# Fitting a minibinder to a Bacillaceae amidase

How does a small protein hold a greasy helix while also meeting the backbone groups and charged side chains beside it? That was the problem posed by this site on an N-acetylmuramoyl-L-alanine amidase family protein from Bacillaceae.

The target sequence, possibly a single domain: MTLTRKILIIFTTLITLTVSTLNPSTKANSTPTTPISEQSLYRFMPYDVVIDIGHGGIDGGTFHKTILEKDINLTIGLELYKELKKKHYLVGITRTHDYALSDDYHFSAIRSRHQRDLTQRKLIAEGLNPKLLISIHVNYSSSKKARGPMVIYQRRGNSYLIAALLQDNLNKLAQTKHSIVPSSTFFLLQSVDSPALIAEVGYISHPQERALLQQPAYQQQIAQAISNTIDQYFTLYPSIAN

The starting 76-residue minibinder: SKEEKIRALQAELMPLLARILELLSEEGISMRDVAGVFVDPDVYETVMKKVYGNPELLANIIRAADVEQEIAELSQ

Computed backbone of the complex, before any changes:
């Protein structure tokens, strides 16, 4: 395959072999003559936010005719990335174009493309140890009346704190009153130790929300709501921000 | 046997990965940067420029990736 793909495959292997479930604390003890190295400082500066762009490539996600979740997720995620960069956050984003993250993971023990995709997202999160992981998705229901944002949080840890803030801000935008939902089936939320949530930003199955989700102005409002929520979260919980 | 071939390929792979890590370190590329390639366009540009500009690093990566692919094919 391409040289770039070979590089990314090897980088995934290196992450797999060297990933620690905990960032080592290299805080200098009380010895005044031991300087903190630049590498030690990098270990204390995790990414503030990683934006996970749900689906991609052959995995279109949920859909309505030719309107695919993966494309809506990408557009909203790129706008959020731009907003957070302007606010000087250290921010990462799992894709910036249409492709499947399973293409970066080539471990022979995992035969399912879906499982390879999720494993790659997990490995990236573990390697970066971000203060916050937000996965952007679009929901679907067999009921065409189901609408509104749904923020899904981890059953363990403190992700419910930012999930509550985000659900409230998205409810104001969508004029809904939904509550946050604990994860029951999402591998990514069950797998990562960082505070993580999934933002289902609306229903592609709902005709009016489907139309709004395709509008650049509404996509920007969603991104702004998430960006403002992140500001609130780090302001209210500065010990988590550290 | 397949198992003997896989073990021989794994034995070749480990020195390649060790050399790759050493060369990455010499370029100032940390493991955080390695992970950052997947999520940070600025890190991607910086790291990939360094990797493409280092012929020994490229050669080790190409061989390691080909060895990994062969192990995967034999393990099916």
């Amino acid at each position: 395959m391409t040289l770039t793909r070979k590089i990314l495959i090897i980088f995934t292997t290196l992450i797999t072999l060297t990933v620690s479930t905990l960032n080592p604390s290299t805080k200098a003890n009380s010895t005044p003559t031991t300087p903190i190295s630049e590498q030690s400082l990098y270990r204390f500066m995790p990414y503030d936010v990683v934006i996970d762009i749900g689906h991609g490539g052959i995995d279109g996600g949920t859909f309505h005719k030719t309107i695919l979740e993966k494309d809506i997720n990408l557009t909203i995620g790129l706008e959020l990335y731009k907003e957070l960069k302007k606010k000087h956050y250290l921010v990462g984003i799992t894709r910036t174009h249409d492709y499947a993250l399973s293409d970066d993971y080539h471990f022979s023990a995992i035969r399912s493309r879906h499982q390879r995709d999720l494993t790659q997202r997990k490995l990236i999160a573990e390697g970066l140890n971000p203060k916050l992981l937000i996965s952007i998705h679009v929901n679907y229901s067999s009921s065409k009346k189901a609408r509104g944002p749904m923020v899904i949080y981890q059953r363990r840890g403190n992700s419910y704190l930012i999930a509550a803030l985000l659900q409230d801000n998205l409810n104001k935008l969508a004029q809904t009153k939904h509550s946050i939902v604990p994860s029951s089936t999402f591998f990514l939320l069950q797998s990562v130790d960082s505070p993580a949530l999934i933002a289902e930003v609306g229903y592609i199955s709902h005709p009016q929300e489907r139309a709004l989700l395709q509008q650049p102005a509404y996509q920007q409002q969603i991104a702004q709501a998430i960006s403002n929520t992140i500001d609130q979260y780090f302001t209210l919980y500065p010990s988590i921000a550290n | 046997s397949k198992e003997e071939k896989i073990r021989a390929l794994q034995a070749e792979l480990m020195p390649l990965l060790a050399r790759i890590l050493e060369l990455l370190s010499e370029e100032g590329i940390s493991m955080r940067d390695v992970a950052g390639v997947f999520v940070d366009p600025d890190v991607y540009e910086t790291v990939m420029k360094k990797v493409y500009g280092n012929p020994e690093l490229l050669a080790n990566i190409i061989r390691a990736a080909d060895v990994e692919q062969e192990i995967a094919e034999l393990s099916q």

Nothing was measured in a lab: every structure and outcome here was computed. A script chose the mutations, and each candidate was built on the running best and compared with it.

## Binder helix 2 and its neighbours

With histidine in place of Phe38, the complex was predicted to be about as stable as before. The phenyl ring had nestled among target Leu8, Phe11, Thr12, Ile15, Asp104 and Ile124, of which histidine kept only Leu8 and Ile124. The contacts did not explain why this cost so little, and the starting design stayed.

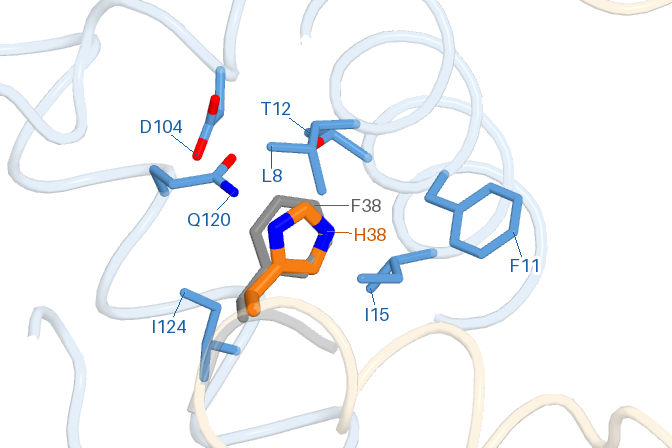
Histidine in place of Phe38, with the old side chain gray, the new one orange, and target residues including Leu8 and Ile124 blue. Here and below, any dashes link polar atoms that lie close in one sampled model; the description keeps to bonds found in a majority of the models.

A candidate with glutamate in place of Arg32 and aspartate in place of Ala65 was modelled to bind about as tightly as the running best. Glu32 lost arginine's contacts with target Met45 and Tyr47, while Asp65, on helix 4, formed a salt bridge with target Lys6. The binder also shifted position. Gains may have offset losses, and neither mutation was kept.

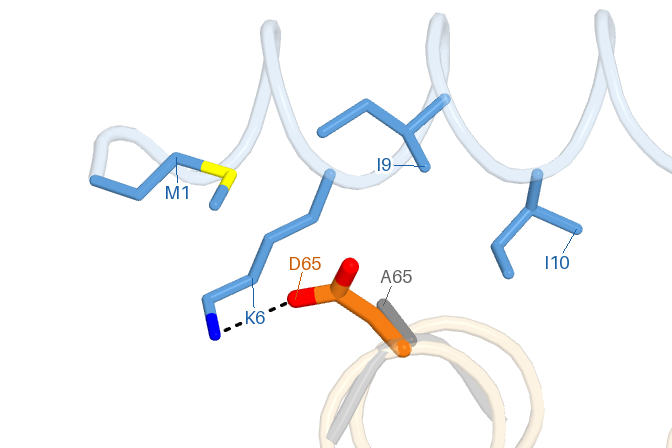
Aspartate in place of Ala65 near target Lys6 and Ile10, with the old binder laid onto the new pose.

Predicted binding with alanine in place of Val39 and valine in place of Tyr52 was far stronger. Ala39 kept the backbone hydrogen bond to target Ile93 but shed valine's packing against that strand and its surroundings. On helix 3, Val52 gave up tyrosine's contacts with target Leu3, Thr4 and Ile7. Such losses did not explain the gain, and neither mutation could be credited alone. This became the running best.

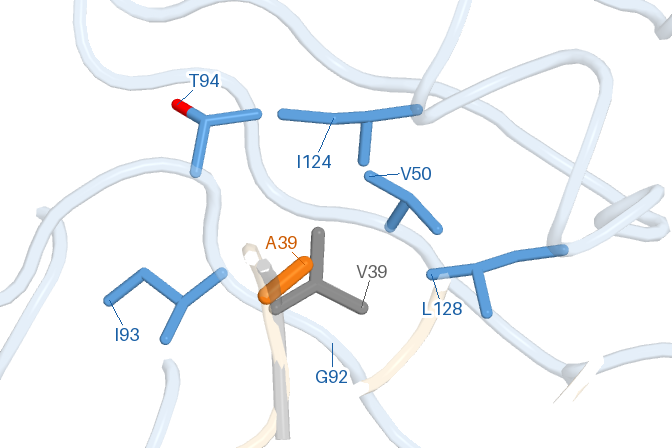
Alanine in place of Val39 beside target Gly92, Ile93 and Thr94.

## Where helices 2 and 3 meet the target

Threonine in place of Pro41 was a predicted loss for binding. Both residues only grazed target Tyr81 and Thr96, so proline's value may have lain in shaping the start of binder helix 3.

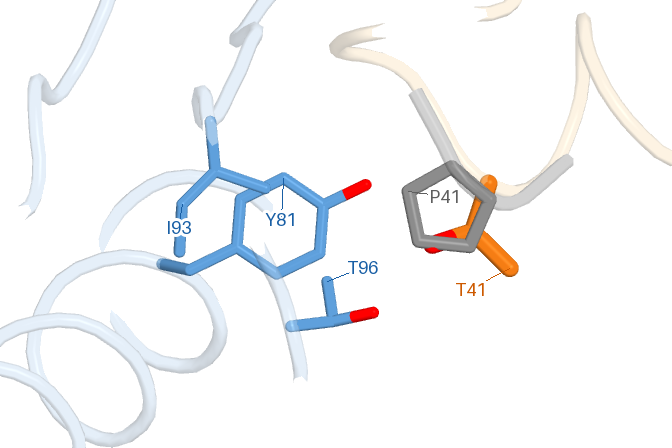
Threonine in place of Pro41 near target Tyr81, Ile93 and Thr96.

Given arginine in place of Ala35 and valine in place of Ala39, the complex was expected to be less stable. Arg35 gained a hydrogen bond to the backbone of target Leu123 but lost touch with target Leu128, while Val39 recovered its old packing. Despite the added contacts, larger side chains may have fitted this patch less comfortably.

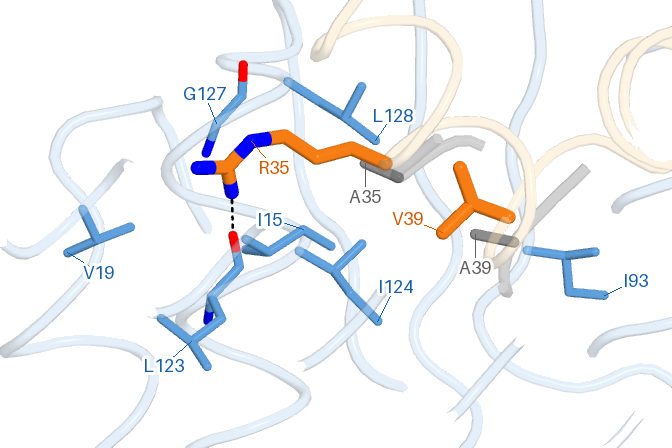
Arginine in place of Ala35 and valine in place of Ala39, with target Ile93, Leu123 and Leu128.

The candidate with tryptophan in place of Val34 and histidine in place of Val37 was predicted to bind far less tightly. Both valines had rested against target Phe11, with Val34 also reaching target Ile15. The rings may have been too bulky, but the binder could not be placed reliably enough to tell.

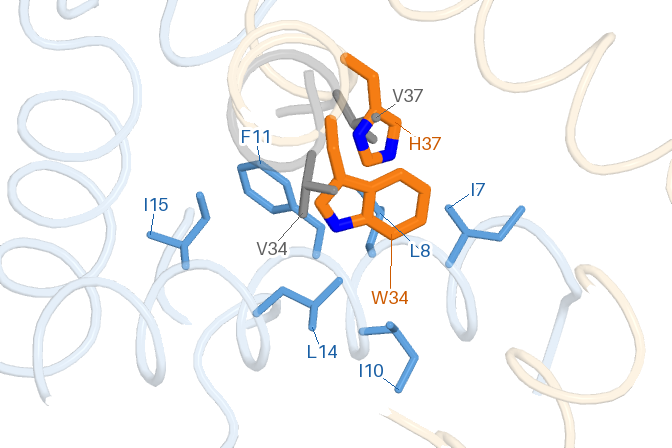
Tryptophan in place of Val34 and histidine in place of Val37, with target Phe11 and Ile15.

With asparagine in place of Asp42, computed binding was weaker. Aspartate had formed a salt bridge with target Lys85, which the neutral amide merely brushed. Since the two side chains are similar in size, the charge probably mattered.

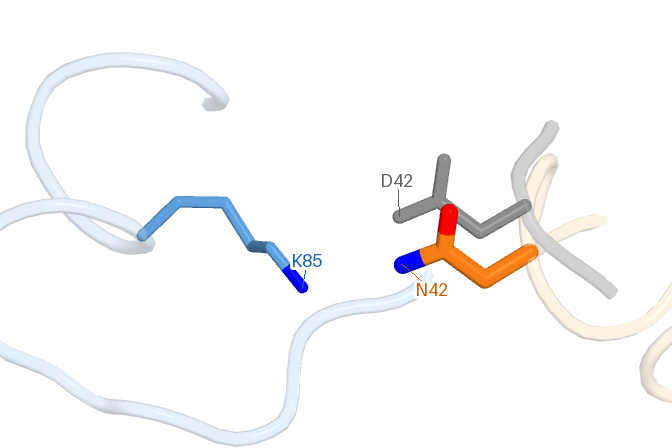
Asparagine in place of Asp42 beside target Lys85.

Isoleucine in place of Leu21, together with tyrosine in place of Gly36, was a large predicted loss. Position 21, on helix 1, still touched target Leu14. Tyr36 pressed against target Tyr47 and Leu128, while binder Arg32 and Asp40 lost their packing against the former and binder Ala35 against the latter. The new ring may have crowded out its neighbours.

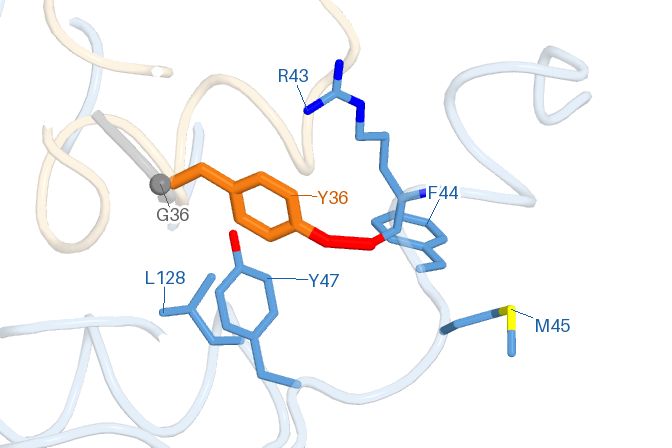
Tyrosine in place of Gly36 near target Tyr47 and Leu128.

## The connecting loop and helix 3

Once the binder carried tyrosine in place of Asp40 and phenylalanine in place of Ile61, the modelled complex was less stable. Tyr40 traded a hydrogen bond with target Tyr47 for one with the backbone of target Val91, and Phe61, on helix 4, added contact with target Phe11. Binder Asp42 lost its salt bridge, which perhaps outweighed the extra packing.

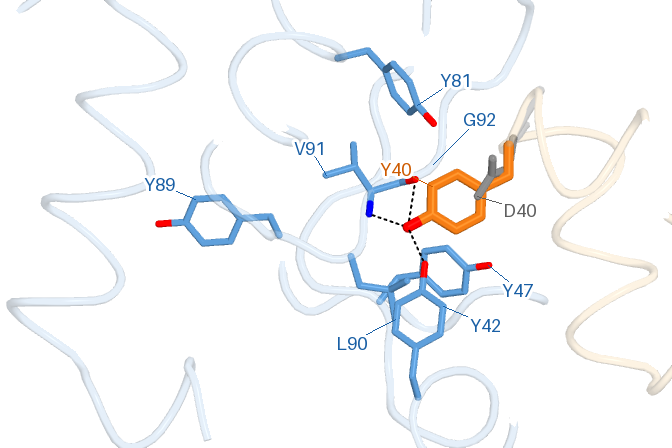
Tyrosine in place of Asp40 among target Tyr47, Tyr81 and Val91.

A candidate with valine in place of Tyr44 was expected to bind about as tightly as the running best. Tyrosine had only skimmed target Thr4 and valine made no lasting contact, so little seemed to be at stake. Tyr44 stayed.

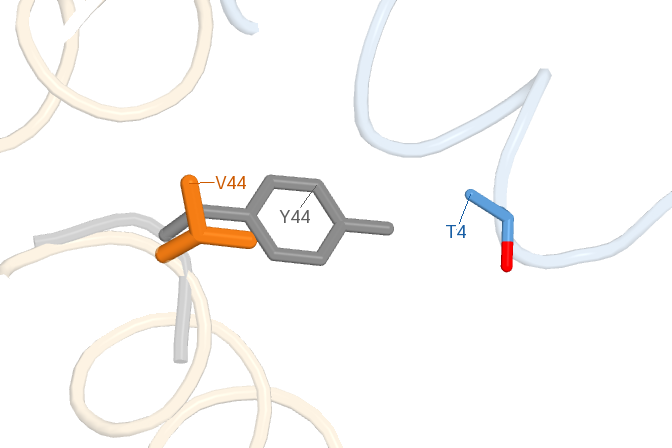
Valine in place of Tyr44 near target Thr4.

Predicted binding weakened with isoleucine in place of Asp40 and serine in place of Asp42. Ile40 lay against target Tyr47 and Leu128, but its side chain could not hydrogen-bond, and Ser42 let go of target Lys85. Hydrophobic contact again appeared a poor substitute for these polar links.

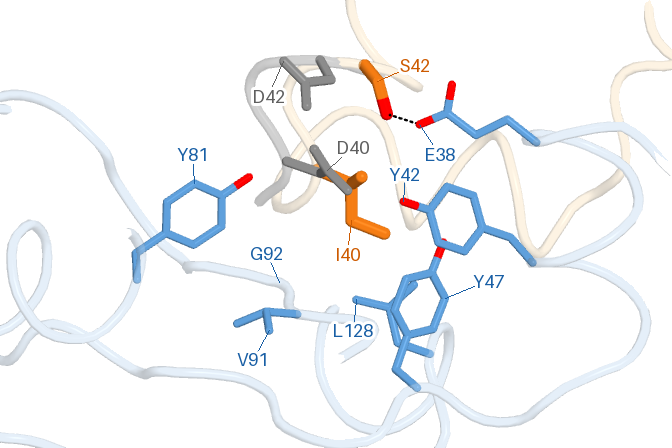
Isoleucine in place of Asp40 and serine in place of Asp42, with target Tyr47 and Leu128.

## Along the face of helix 2

Tyrosine in place of Ala35 plus tryptophan in place of Gly36 was a computed loss for binding. Tyr35 kept target Ile15 but lost target Gly127 and Leu128, and Trp36 found no steady partner. Binder Arg32 also lost its hold, suggesting that the rings kept this helix from settling closely.

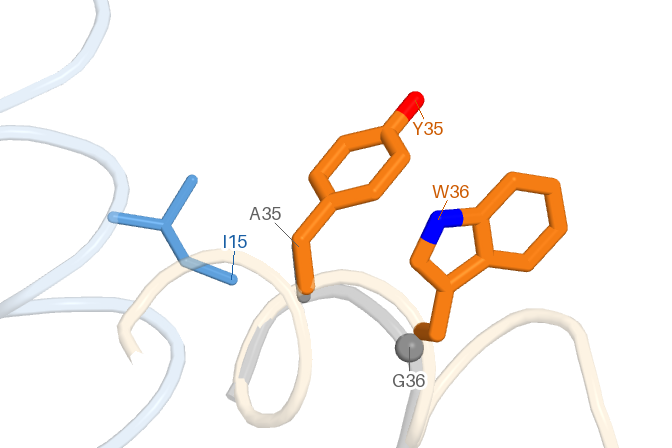
Tyrosine in place of Ala35 and tryptophan in place of Gly36 near target Ile15, with the old binder laid onto the new pose.

With tyrosine in place of Phe38 and tryptophan in place of Ala39, the complex was predicted to be far less stable. Tyr38 hydrogen-bonded to target Leu8 and Thr12 but left target Phe11, Asp104 and Ile124. Trp39 kept the backbone bond and added packing, while binder Asp40 lost its hydrogen bond. The combined bulk may have been too much.

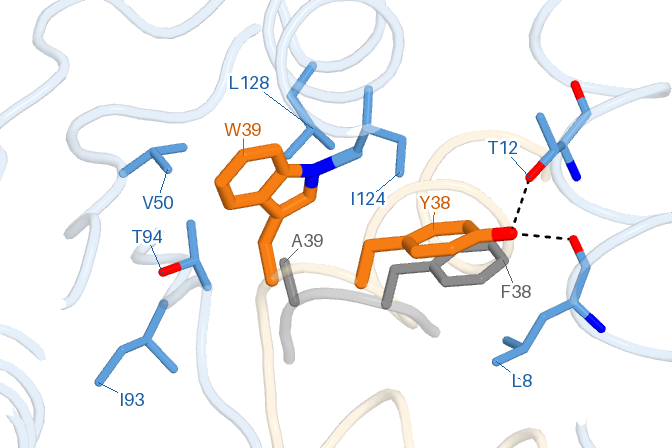
Tyrosine in place of Phe38 and tryptophan in place of Ala39, with target Leu8, Thr12 and Ile93.

Histidine in place of Phe38, now alongside Ala39 and Val52, was modelled to bind more tightly than the running best. It gave up target Phe11 and Ile15 but stayed against target Leu8, Asp104 and Ile124. It also hydrogen-bonded to target Thr12, Gln120 and the Leu8 backbone. Those bonds had been absent when the same mutation was neutral, so its benefit apparently depended on the surrounding sequence. His38 was carried forward.

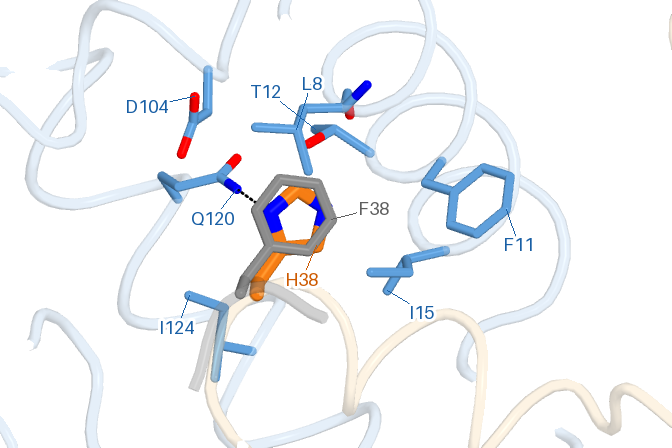
Histidine in place of Phe38 among target Leu8, Thr12, Asp104 and Gln120.

Computed binding was stronger with asparagine in place of Met31 and glutamate in place of Gln69. Asn31 kept contact with target Thr18, a plausible neighbour for a polar amide, and released target Leu14. On helix 4, position 69 moved from target Met1 to Phe107. The contacts did not reveal which mutation helped, and both joined the running best.

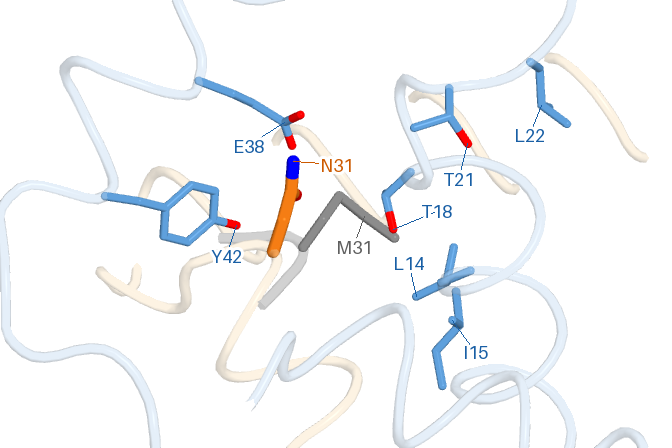
Asparagine in place of Met31 near target Leu14 and Thr18.

Methionine in place of Asn31, with glycine in place of Arg32, was a large predicted loss. Met31 exchanged target Thr18 for Leu14. Gly32 lost arginine's packing against target Tyr42, Tyr47 and Leu128 and its hydrogen bond to the target Met45 backbone. Glycine may also have loosened the helix, which would fit the earlier tolerance of glutamate here, though neither was tested alone. The pair was dropped.

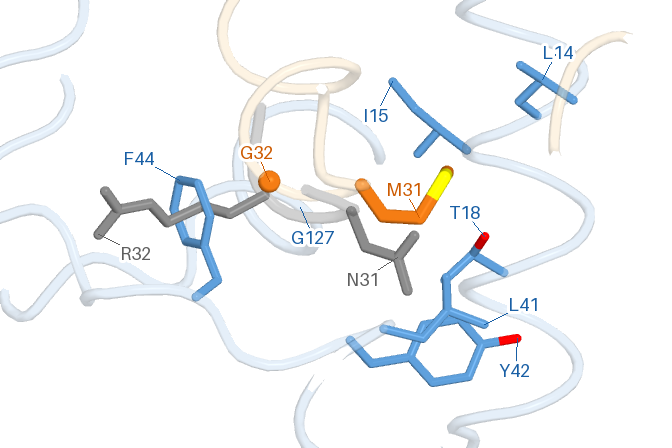
Methionine in place of Asn31 and glycine in place of Arg32, with target Leu14, Thr18 and Tyr42.

## The whole interface

The best design carried Asn31, His38, Ala39, Val52 and Glu69. It was predicted to bind far better than the start, with a confidently modelled interface.

Its sequence: SKEEKIRALQAELMPLLARILELLSEEGISNRDVAGVHADPDVYETVMKKVVGNPELLANIIRAADVEEEIAELSQ

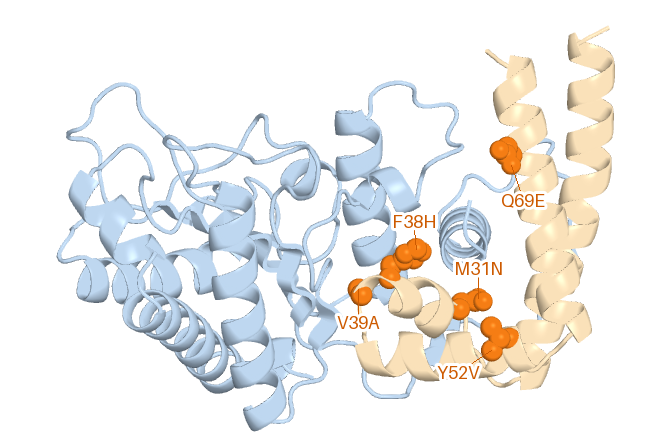
The final complex, with the target pale blue, the binder pale orange and side chains that differ from the start as orange spheres.

The predictions favored a hydrophobic cradle for the target's greasy helix, including binder Leu17, Leu21, Val34, Val37 and Ile61. Beside it they favored small residues at 35, 36 and 39, with the backbone of 39 bonded to target Ile93, and in that setting a hydrogen-bonding histidine at 38. The preferred polar edge kept Arg32 and Asp40 against target Tyr47, proline at 41, and Asp42 paired with target Lys85. Asn31 and Glu69 were favored as a pair.

They disfavored added bulk along binder positions 34 to 39, removal of the acids at 40 and 42, and probably glycine at 32, though much of that evidence came from paired mutations.